Side-chain changes in a minibinder against sigma factor SigS

A lysine stood beside a broad patch of aromatic and aliphatic side chains on the target, the RNA polymerase sigma factor SigS from Spirochaetota (the sequence may cover only one domain). All structures and binding effects described here came from computational prediction, and none was measured in a laboratory.

Target sequence: MFARYDLYIFKLVFSFATRISLLAEIDDLKAEANIAFLDAVKSFDPEMNVNFSVYLRCIVRNRLLTYVKLRNKASSEQIESFTNIIESEVDSFKENYDVLAFEPIIMNKIKKIIQNLSDFERKVFLQYIDLVKVSEIANILGLNKKSVENAIYRVKTKFVNEFDEEEILIMTSITNFKEKIKIIMDSLT

Starting 89-residue minibinder: PPEVELTPEEEAYMREIRRKALVRVGFELALLKSSDVSEEFIQRYREYAIAVFERYLELRRAGDHEAADDLVDRLIYLPQPPDPPAELE

A model of the two together, with the target as the first chain:
């Protein structure tokens, strides 16, 4: 089954490399696309709004874009790579990401993280996503500040463990992100 | 100060810290962009995240690993973007 996607993946990579004048690195780009394929197989949910071929194209394209941004040879270039990623969600990469195709994937991961939160963590998280300061959350819930900080840390650790850099770029492009999270939290009550 | 060549192990560690920082920063940016905050505040948060990571790299290259780890822990642990320092206006 996976061998049947080799031609499709190569066509995606060749089209991408031609578009950005990077054909000399096509073998490296294909290696990245094959990794994206394995990730797509593992993360695909048949309940998504897209078929697998569309999903795969999006995952491959996003991974290749991230690779191009991060292909620095020297460690001294790490800060430029970080800067480029953080700033890129402002302008040029929006045109190249298929945000609508990936949004259900990202939101499903967030739903699973929320499902694994304790009742305390959910109460803190609900206030946190409304940008309520830690000291105010502590007052609202009748707790000390350290307990609230620890809960936020545990929630963030679960997010850090579930998302990679590519998925974060997509996440920053989701419209009404906060309200979509609130809908998930309401559905799980 | 001149750049120090990193070992492969140090490079792998720094990449993992960068990944963790990017995931945290990206989640915060997604929240901020969907919230009632100004684009100027969002841009200040981006600049803060970049400055913290730049300072982290400086401390690692200078060999001040304890200060570097403490600084990146602040970025990972921060529940919200900090208020801008007065001197950044």
């Amino acid at each position: 089954m996976f061998a049947r996607y080799d031609l499709y993946i190569f066509k995606l990579v060749f089209s991408f490399a031609t578009r950005i004048s990077l054909l000399a690195e096509i073998d490296d780009l294909k290696a990245e696309a094959n990794i994206a394929f394995l990730d797509a197989v593992k993360s695909f949910d048949p309940e998504m709004n897209v078929n697998f071929s569309v999903y795969l194209r999006c995952i491959v394209r996003n991974r290749l874009l991230t690779y191009v941004k991060l292909r620095n040879k020297a460690s001294s270039e790490q800060i430029e790579s970080f800067t480029n990623i953080i700033e890129s969600e402002v302008d040029s990469f929006k045109e190249n990401y298929d945000v609508l195709a990936f949004e259900p994937i990202i939101m499903n991961k967030i739903k699973k993280i929320i499902q694994n939160l304790s009742d305390f963590e959910r109460k803190v998280f609900l206030q946190y996503i409304d940008l309520v300061k830690v000291s105010e959350i502590a007052n609202i819930l009748g707790l000390n500040k350290k307990s609230v900080e620890n809960a936020i840390y545990r929630v963030k650790t679960k997010f850090v463990n579930e998302f990679d850099e590519e998925e974060i770029l997509i996440m920053t492009s989701i419209t009404n992100f906060k309200e979509k999270i609130k809908i998930i939290m309401d559905s799980l009550t | 100060p001149p750049e120090v060549e990193l070992t492969p192990e140090e490079e792998a560690y720094m990449r993992e810290i960068r990944r963790k920082a990017l995931v945290r920063v990206g989640f915060e940016l997604a929240l901020l962009k969907s919230s009632d905050v100004s684009e100027e505040f969002i841009q200040r948060y981006r600049e803060y995240a970049i400055a913290v990571f730049e300072r982290y790299l400086e401390l690692r290259r200078a060999g001040d690993h304890e200060a570097a780890d403490d600084l990146v822990d602040r970025l990972i642990y921060l529940p919200q973007p900090p208020d801008p320092p007065a001197e950044l206006e």

The binder's first helix laid Val23, Phe27, Ala30 and Leu31 across this patch, which included the target's Phe159, Met171 and Phe177, while binder Glu28 paired with the lysine, Lys156. The second helix met the target around Phe82, and the third reached target Tyr153. Each mutant was built on and compared with the template, meaning the best design so far, and its changes were kept only if it ranked better.

Ile50Ala ranked about level with the template. In the second helix, isoleucine had rested against target Phe82, Thr83, Ile86 and Glu87, whereas alanine only grazed Phe82 and Thr83. That packing apparently contributed little.

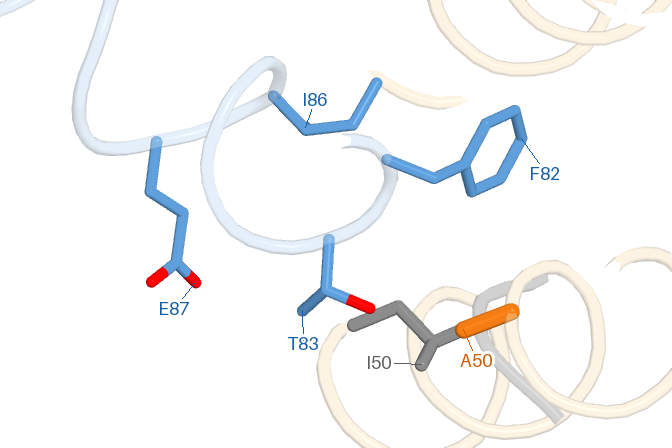
Ile50Ala, with the old side chain in gray, the new one in orange, and target Phe82, Thr83, Ile86 and Glu87 in blue. Only one of the repeated predictions is pictured each time, with dashes for its possible hydrogen bonds; the text follows the consensus of the predictions, so the two can differ.

Ala30Tyr brought a large predicted loss. The alanine had fitted against target Met171 and Phe177, and the mutant could not be placed reliably. There was probably no room for a ring where the first helix approached so closely.

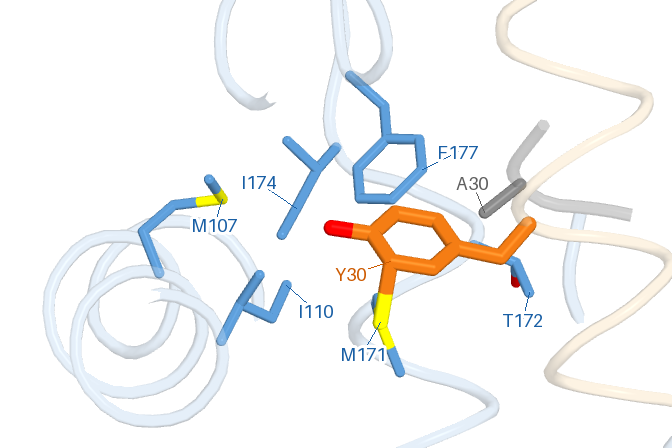
Ala30Tyr near target Met171, Thr172, Ile174 and Phe177.

Leu31Gly was strongly disfavored by the calculation. Leucine had nestled among target Tyr128, Ile129 and Phe177, and no dependable complex emerged without it. Glycine removes hydrophobic surface and tends to loosen a helix, and either effect could have been responsible.

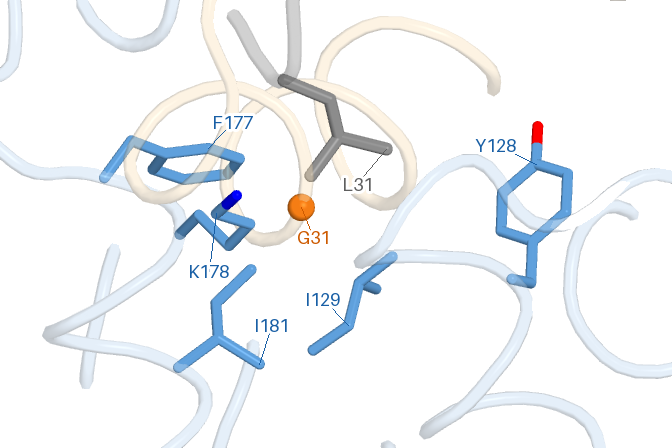
Leu31Gly with target Tyr128, Ile129 and Phe177.

Glu3Arg left the ranking essentially unchanged. Neither residue held a lasting target contact from the binder's opening loop, which likely explains why the charge reversal was tolerated.

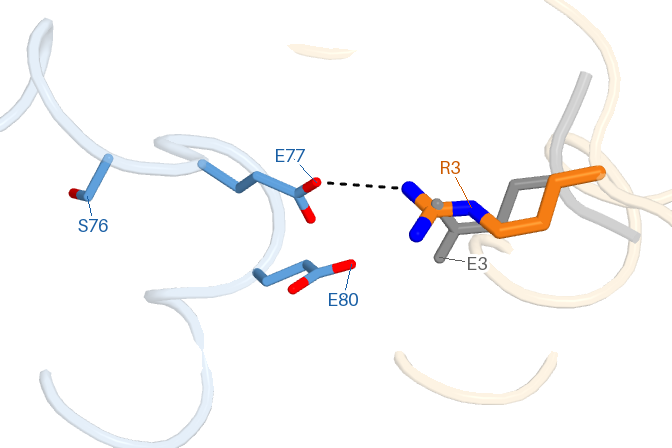
Glu3Arg with target Ser76, Glu77 and Glu80.

Arg24Asn gave a predicted gain and became the template. In the first helix, arginine had put a positive charge near target Lys156, while the neutral asparagine lay against the lysine and hydrogen-bonded to it. Binder Tyr77 also gained contacts with target Lys156 and Thr157. Trading repulsion for a hydrogen bond was the likely benefit.

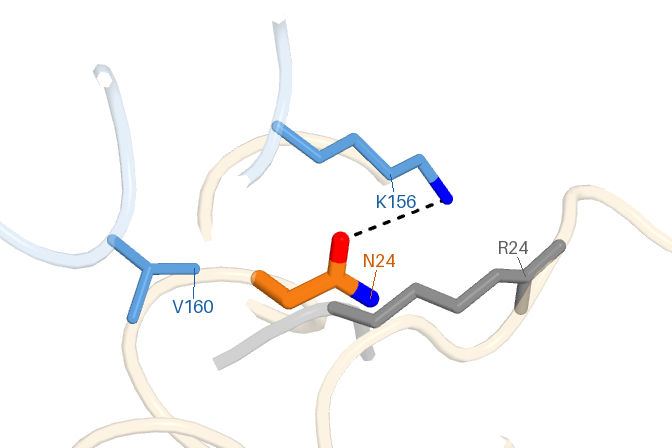
Arg24Asn beside target Lys156 and Val160.

Met14Leu/Phe27Ala/Ile50Ala/Pro79Val ranked worse. Binder Phe27 had reached target Phe125, Phe159, Met171, Phe177 and Ile181, but alanine merely brushed Ile168 and Met171. Emptying this pocket was the probable, though unisolated, cause, since binder positions 14 and 79 had been marginal and Ile50Ala alone had been neutral.

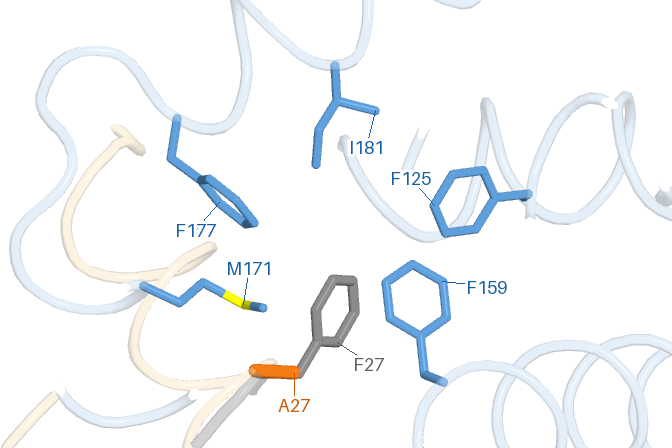
Phe27Ala among target Phe125, Phe159, Met171, Phe177 and Ile181.

Leu6Phe/Leu78Gln/Pro82Ile was expected to be a stronger binder and was carried forward. All three changes lay in loops: Phe6 skimmed target Arg71 and Ser75, Gln78 kept a backbone hydrogen bond to target Lys156, and Ile82 had no stable partner. Contacts also shifted elsewhere, including a new hydrogen bond from binder Arg61 to target Ser75, but none clearly explained the gain.

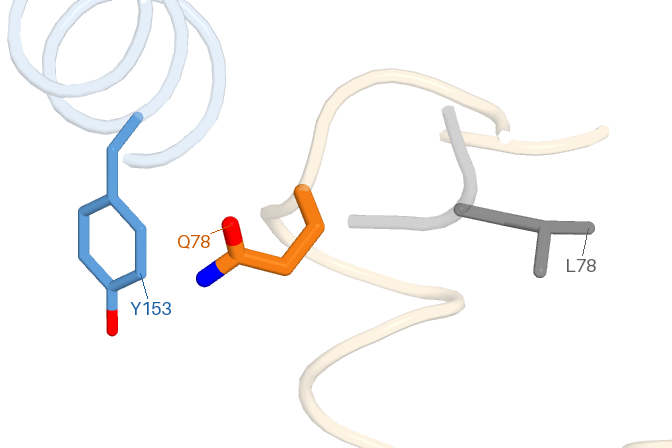
Leu78Gln near target Tyr153.

Glu5Asp produced neither a predicted gain nor a loss. The shorter side chain gave up glutamate's contact with target Arg71 and Asn72, suggesting that this loop interaction was dispensable.

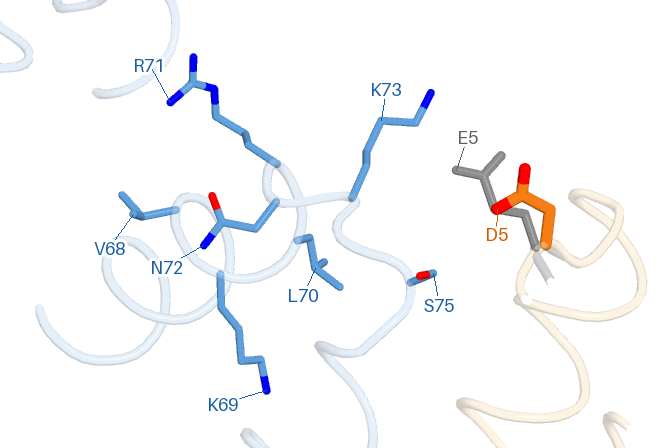
Glu5Asp with target Arg71, Asn72 and their neighbors.

Arg15Gln/Glu39Lys/Ala62Pro/Gln78Ala was a poorer predicted binder. Lys39 removed a like-charge pairing with target Glu89, and Ala78 retained the backbone bond, but binder Asn24 no longer lay snugly on target Lys156. Proline may have disturbed the second helix despite making no target contact, although its effect was not separated from the others.

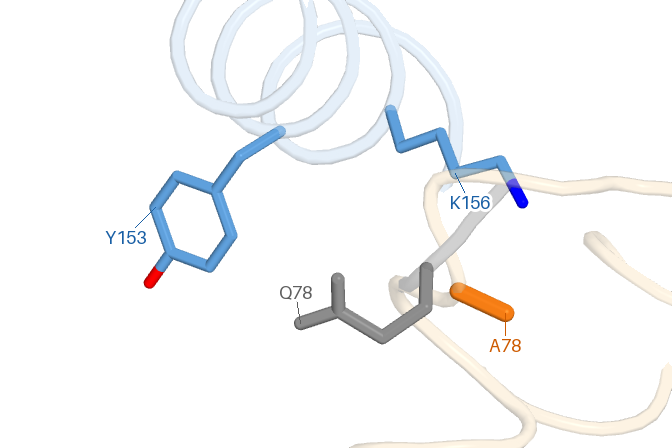
Gln78Ala with target Tyr153 and Lys156.

Val23Leu/Ala49Pro/Leu57Ile ranked far worse, and its placement on the target was uncertain. Binder Val23 had fitted among target Val160, Phe163 and Ile168, and Leu57 had leaned on target Gln78 and Ile79. Proline within the second helix, crowding by the larger Leu23, or both might have undone the fit.

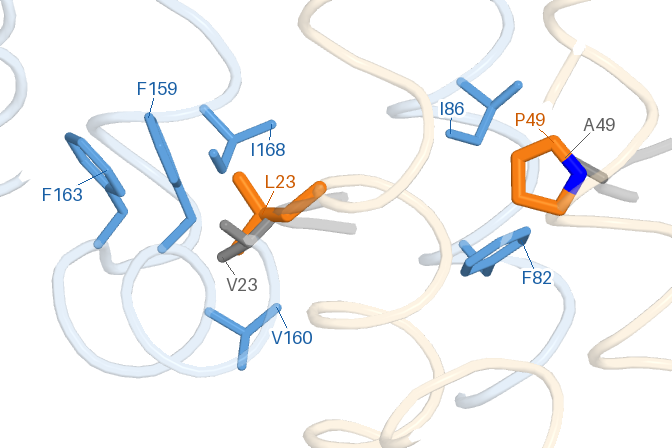
Val23Leu and Ala49Pro with target Phe82, Val160, Phe163 and Ile168.

The calculation disfavored Met14Phe/Ala62Gln/Tyr77Trp. In the third helix, tryptophan covered the same target residues as tyrosine (Tyr153, Lys156, Thr157 and Val160), while Phe14 and Gln62 made no lasting contact. Binder Arg18 and Leu31 lost some packing, but the contacts pointed to no clear cause.

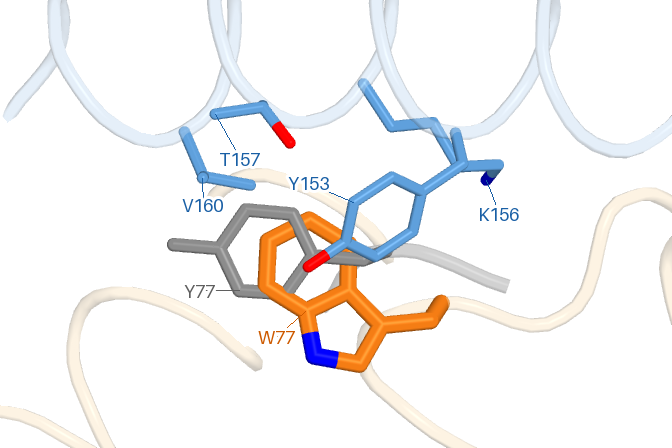
Tyr77Trp against target Tyr153, Lys156, Thr157 and Val160.

Leu22Arg/Gln43Glu/Phe53Trp/Gln78Gly was a better predicted binder and replaced the template. In the first helix, Arg22 kept most of leucine's packing while adding a salt bridge to target Glu165 and a hydrogen bond to target Asn84. Arginine's aliphatic stem and charged tip plausibly suited this mixed surface. In the second helix, Trp53 stayed on target Phe82 and hydrogen-bonded to the backbone of target Ile79, which a phenylalanine ring cannot do. Glu43 remained unengaged and Gly78 kept the backbone bond, so Arg22 and Trp53 seemed the likelier contributors, though neither was tested alone.

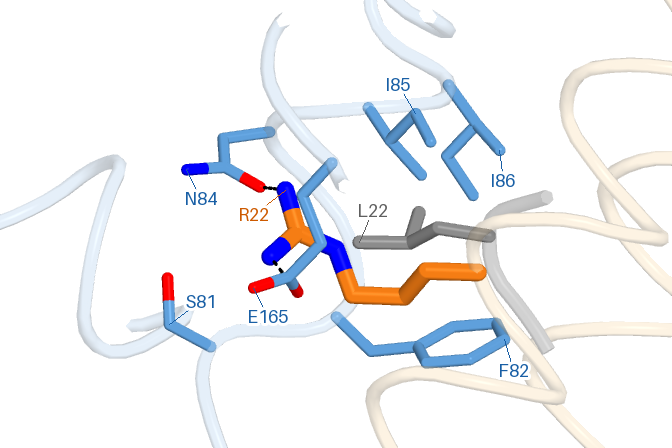
Leu22Arg among target Phe82, Asn84, Ile85 and Glu165.

With Arg15Ser/Phe27Val/Ser34His/Tyr77Val came a large predicted loss. Val27 reached only target Phe159 in the pocket, Val77 let go of target Thr157 and Val160, and the binder shifted. His34 found a hydrogen bond to the backbone of target Ile174, but the loss of aromatic packing probably outweighed it.

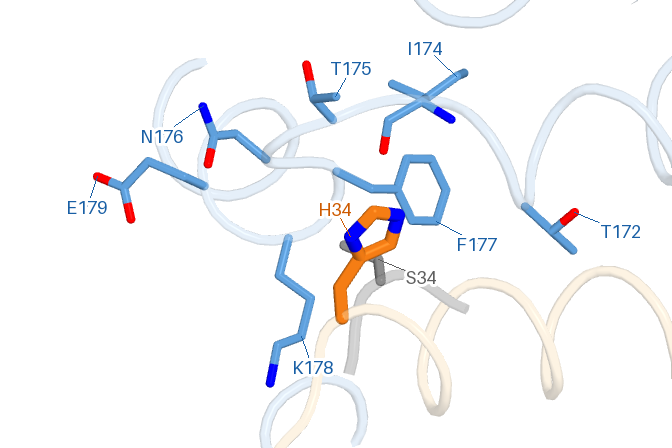
Ser34His near target Ile174, Phe177 and Lys178.

Arg15Met/Ala21Leu/Glu28Arg/Leu32Ala was expected to be a much weaker binder. Arg28 still hydrogen-bonded to target Tyr128 but forfeited the salt bridge to Lys156. The binder moved, with Leu21 leaving target Phe82 and Ala32 scarcely reaching target Leu131. Positive charge near the lysine was one plausible cause among these first-helix changes.

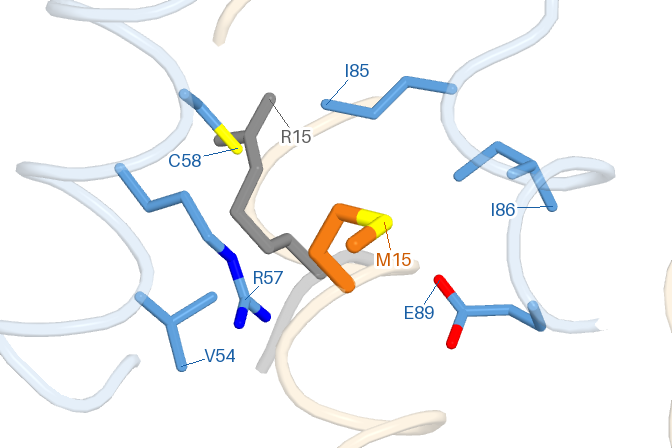
Arg15Met with target Cys58, Ile85 and nearby residues.

Glu3Leu/Asn24Tyr/Leu57Phe ranked much worse. Tyr24 hydrogen-bonded to target Tyr128 and Lys156, and Phe57 lay on target Ile79 and Glu80. Yet binder Glu28 lost its salt bridge to Lys156, as did binder Arg61 to Glu80. The bulky rings may have gained their contacts at the expense of more valuable ones nearby.

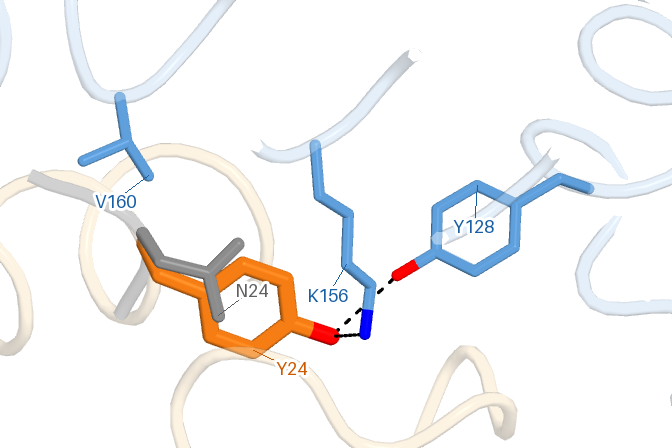
Asn24Tyr with target Tyr128, Lys156 and Val160.

Glu3Ala/Ser34Gly/Leu57Val/Tyr77Asn was a far poorer predicted binder. Gly34 lost serine's contact with target Phe177 and its bond to the Lys178 backbone, Val57 hardly reached the target, and Asn77 no longer covered target Thr157 and Val160. Several smaller losses may have added up.

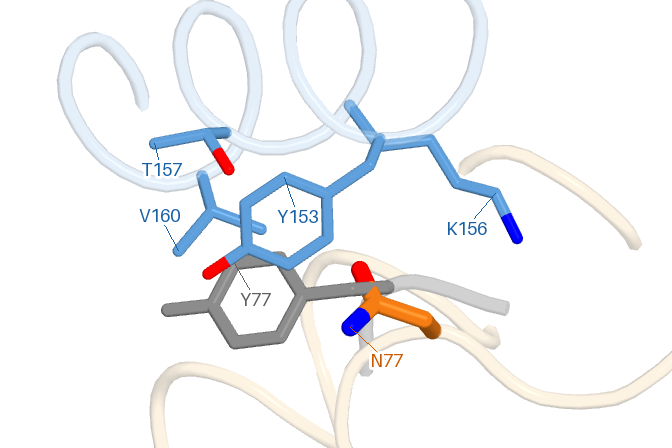
Tyr77Asn with target Tyr153, Lys156, Thr157 and Val160.

The best design overall carried Leu6Phe/Leu22Arg/Arg24Asn/Gln43Glu/Phe53Trp/Leu78Gly/Pro82Ile. It ranked far better than the start, and its interface was predicted with confidence.

Final sequence: PPEVEFTPEEEAYMREIRRKARVNVGFELALLKSSDVSEEFIERYREYAIAVWERYLELRRAGDHEAADDLVDRLIYGPQPIDPPAELE

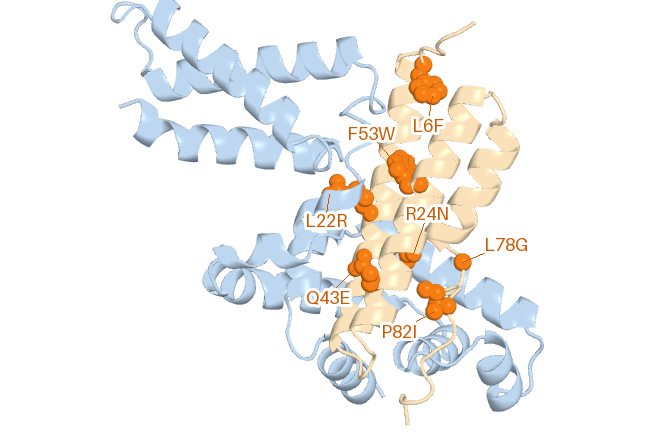
The final complex, with the target in pale blue, the binder in pale orange, and side chains that differ from the start as orange spheres.

The predictions favored a binder whose first helix closely matched the hydrophobic patch, with a small residue at 30, leucine at 31 and, on evidence from combined changes, valine at 23 and an aromatic ring at 27. Around target Lys156 they favored a compact, neutral hydrogen-bonding residue at binder position 24 and an acid at 28. Arginine at 22, serine at 34, tryptophan at 53 and tyrosine at 77 completed the preferred interface, although their individual contributions were not isolated. Binder positions 3, 5 and 50 tolerated the single changes tried, and 78 bonded through its backbone with every side chain tested. The calculation argued against bulk at 30 and glycine at 31 and, less directly, against removing the rings at 27 and 77, placing positive charge beside the target's lysine, or putting proline inside a helix.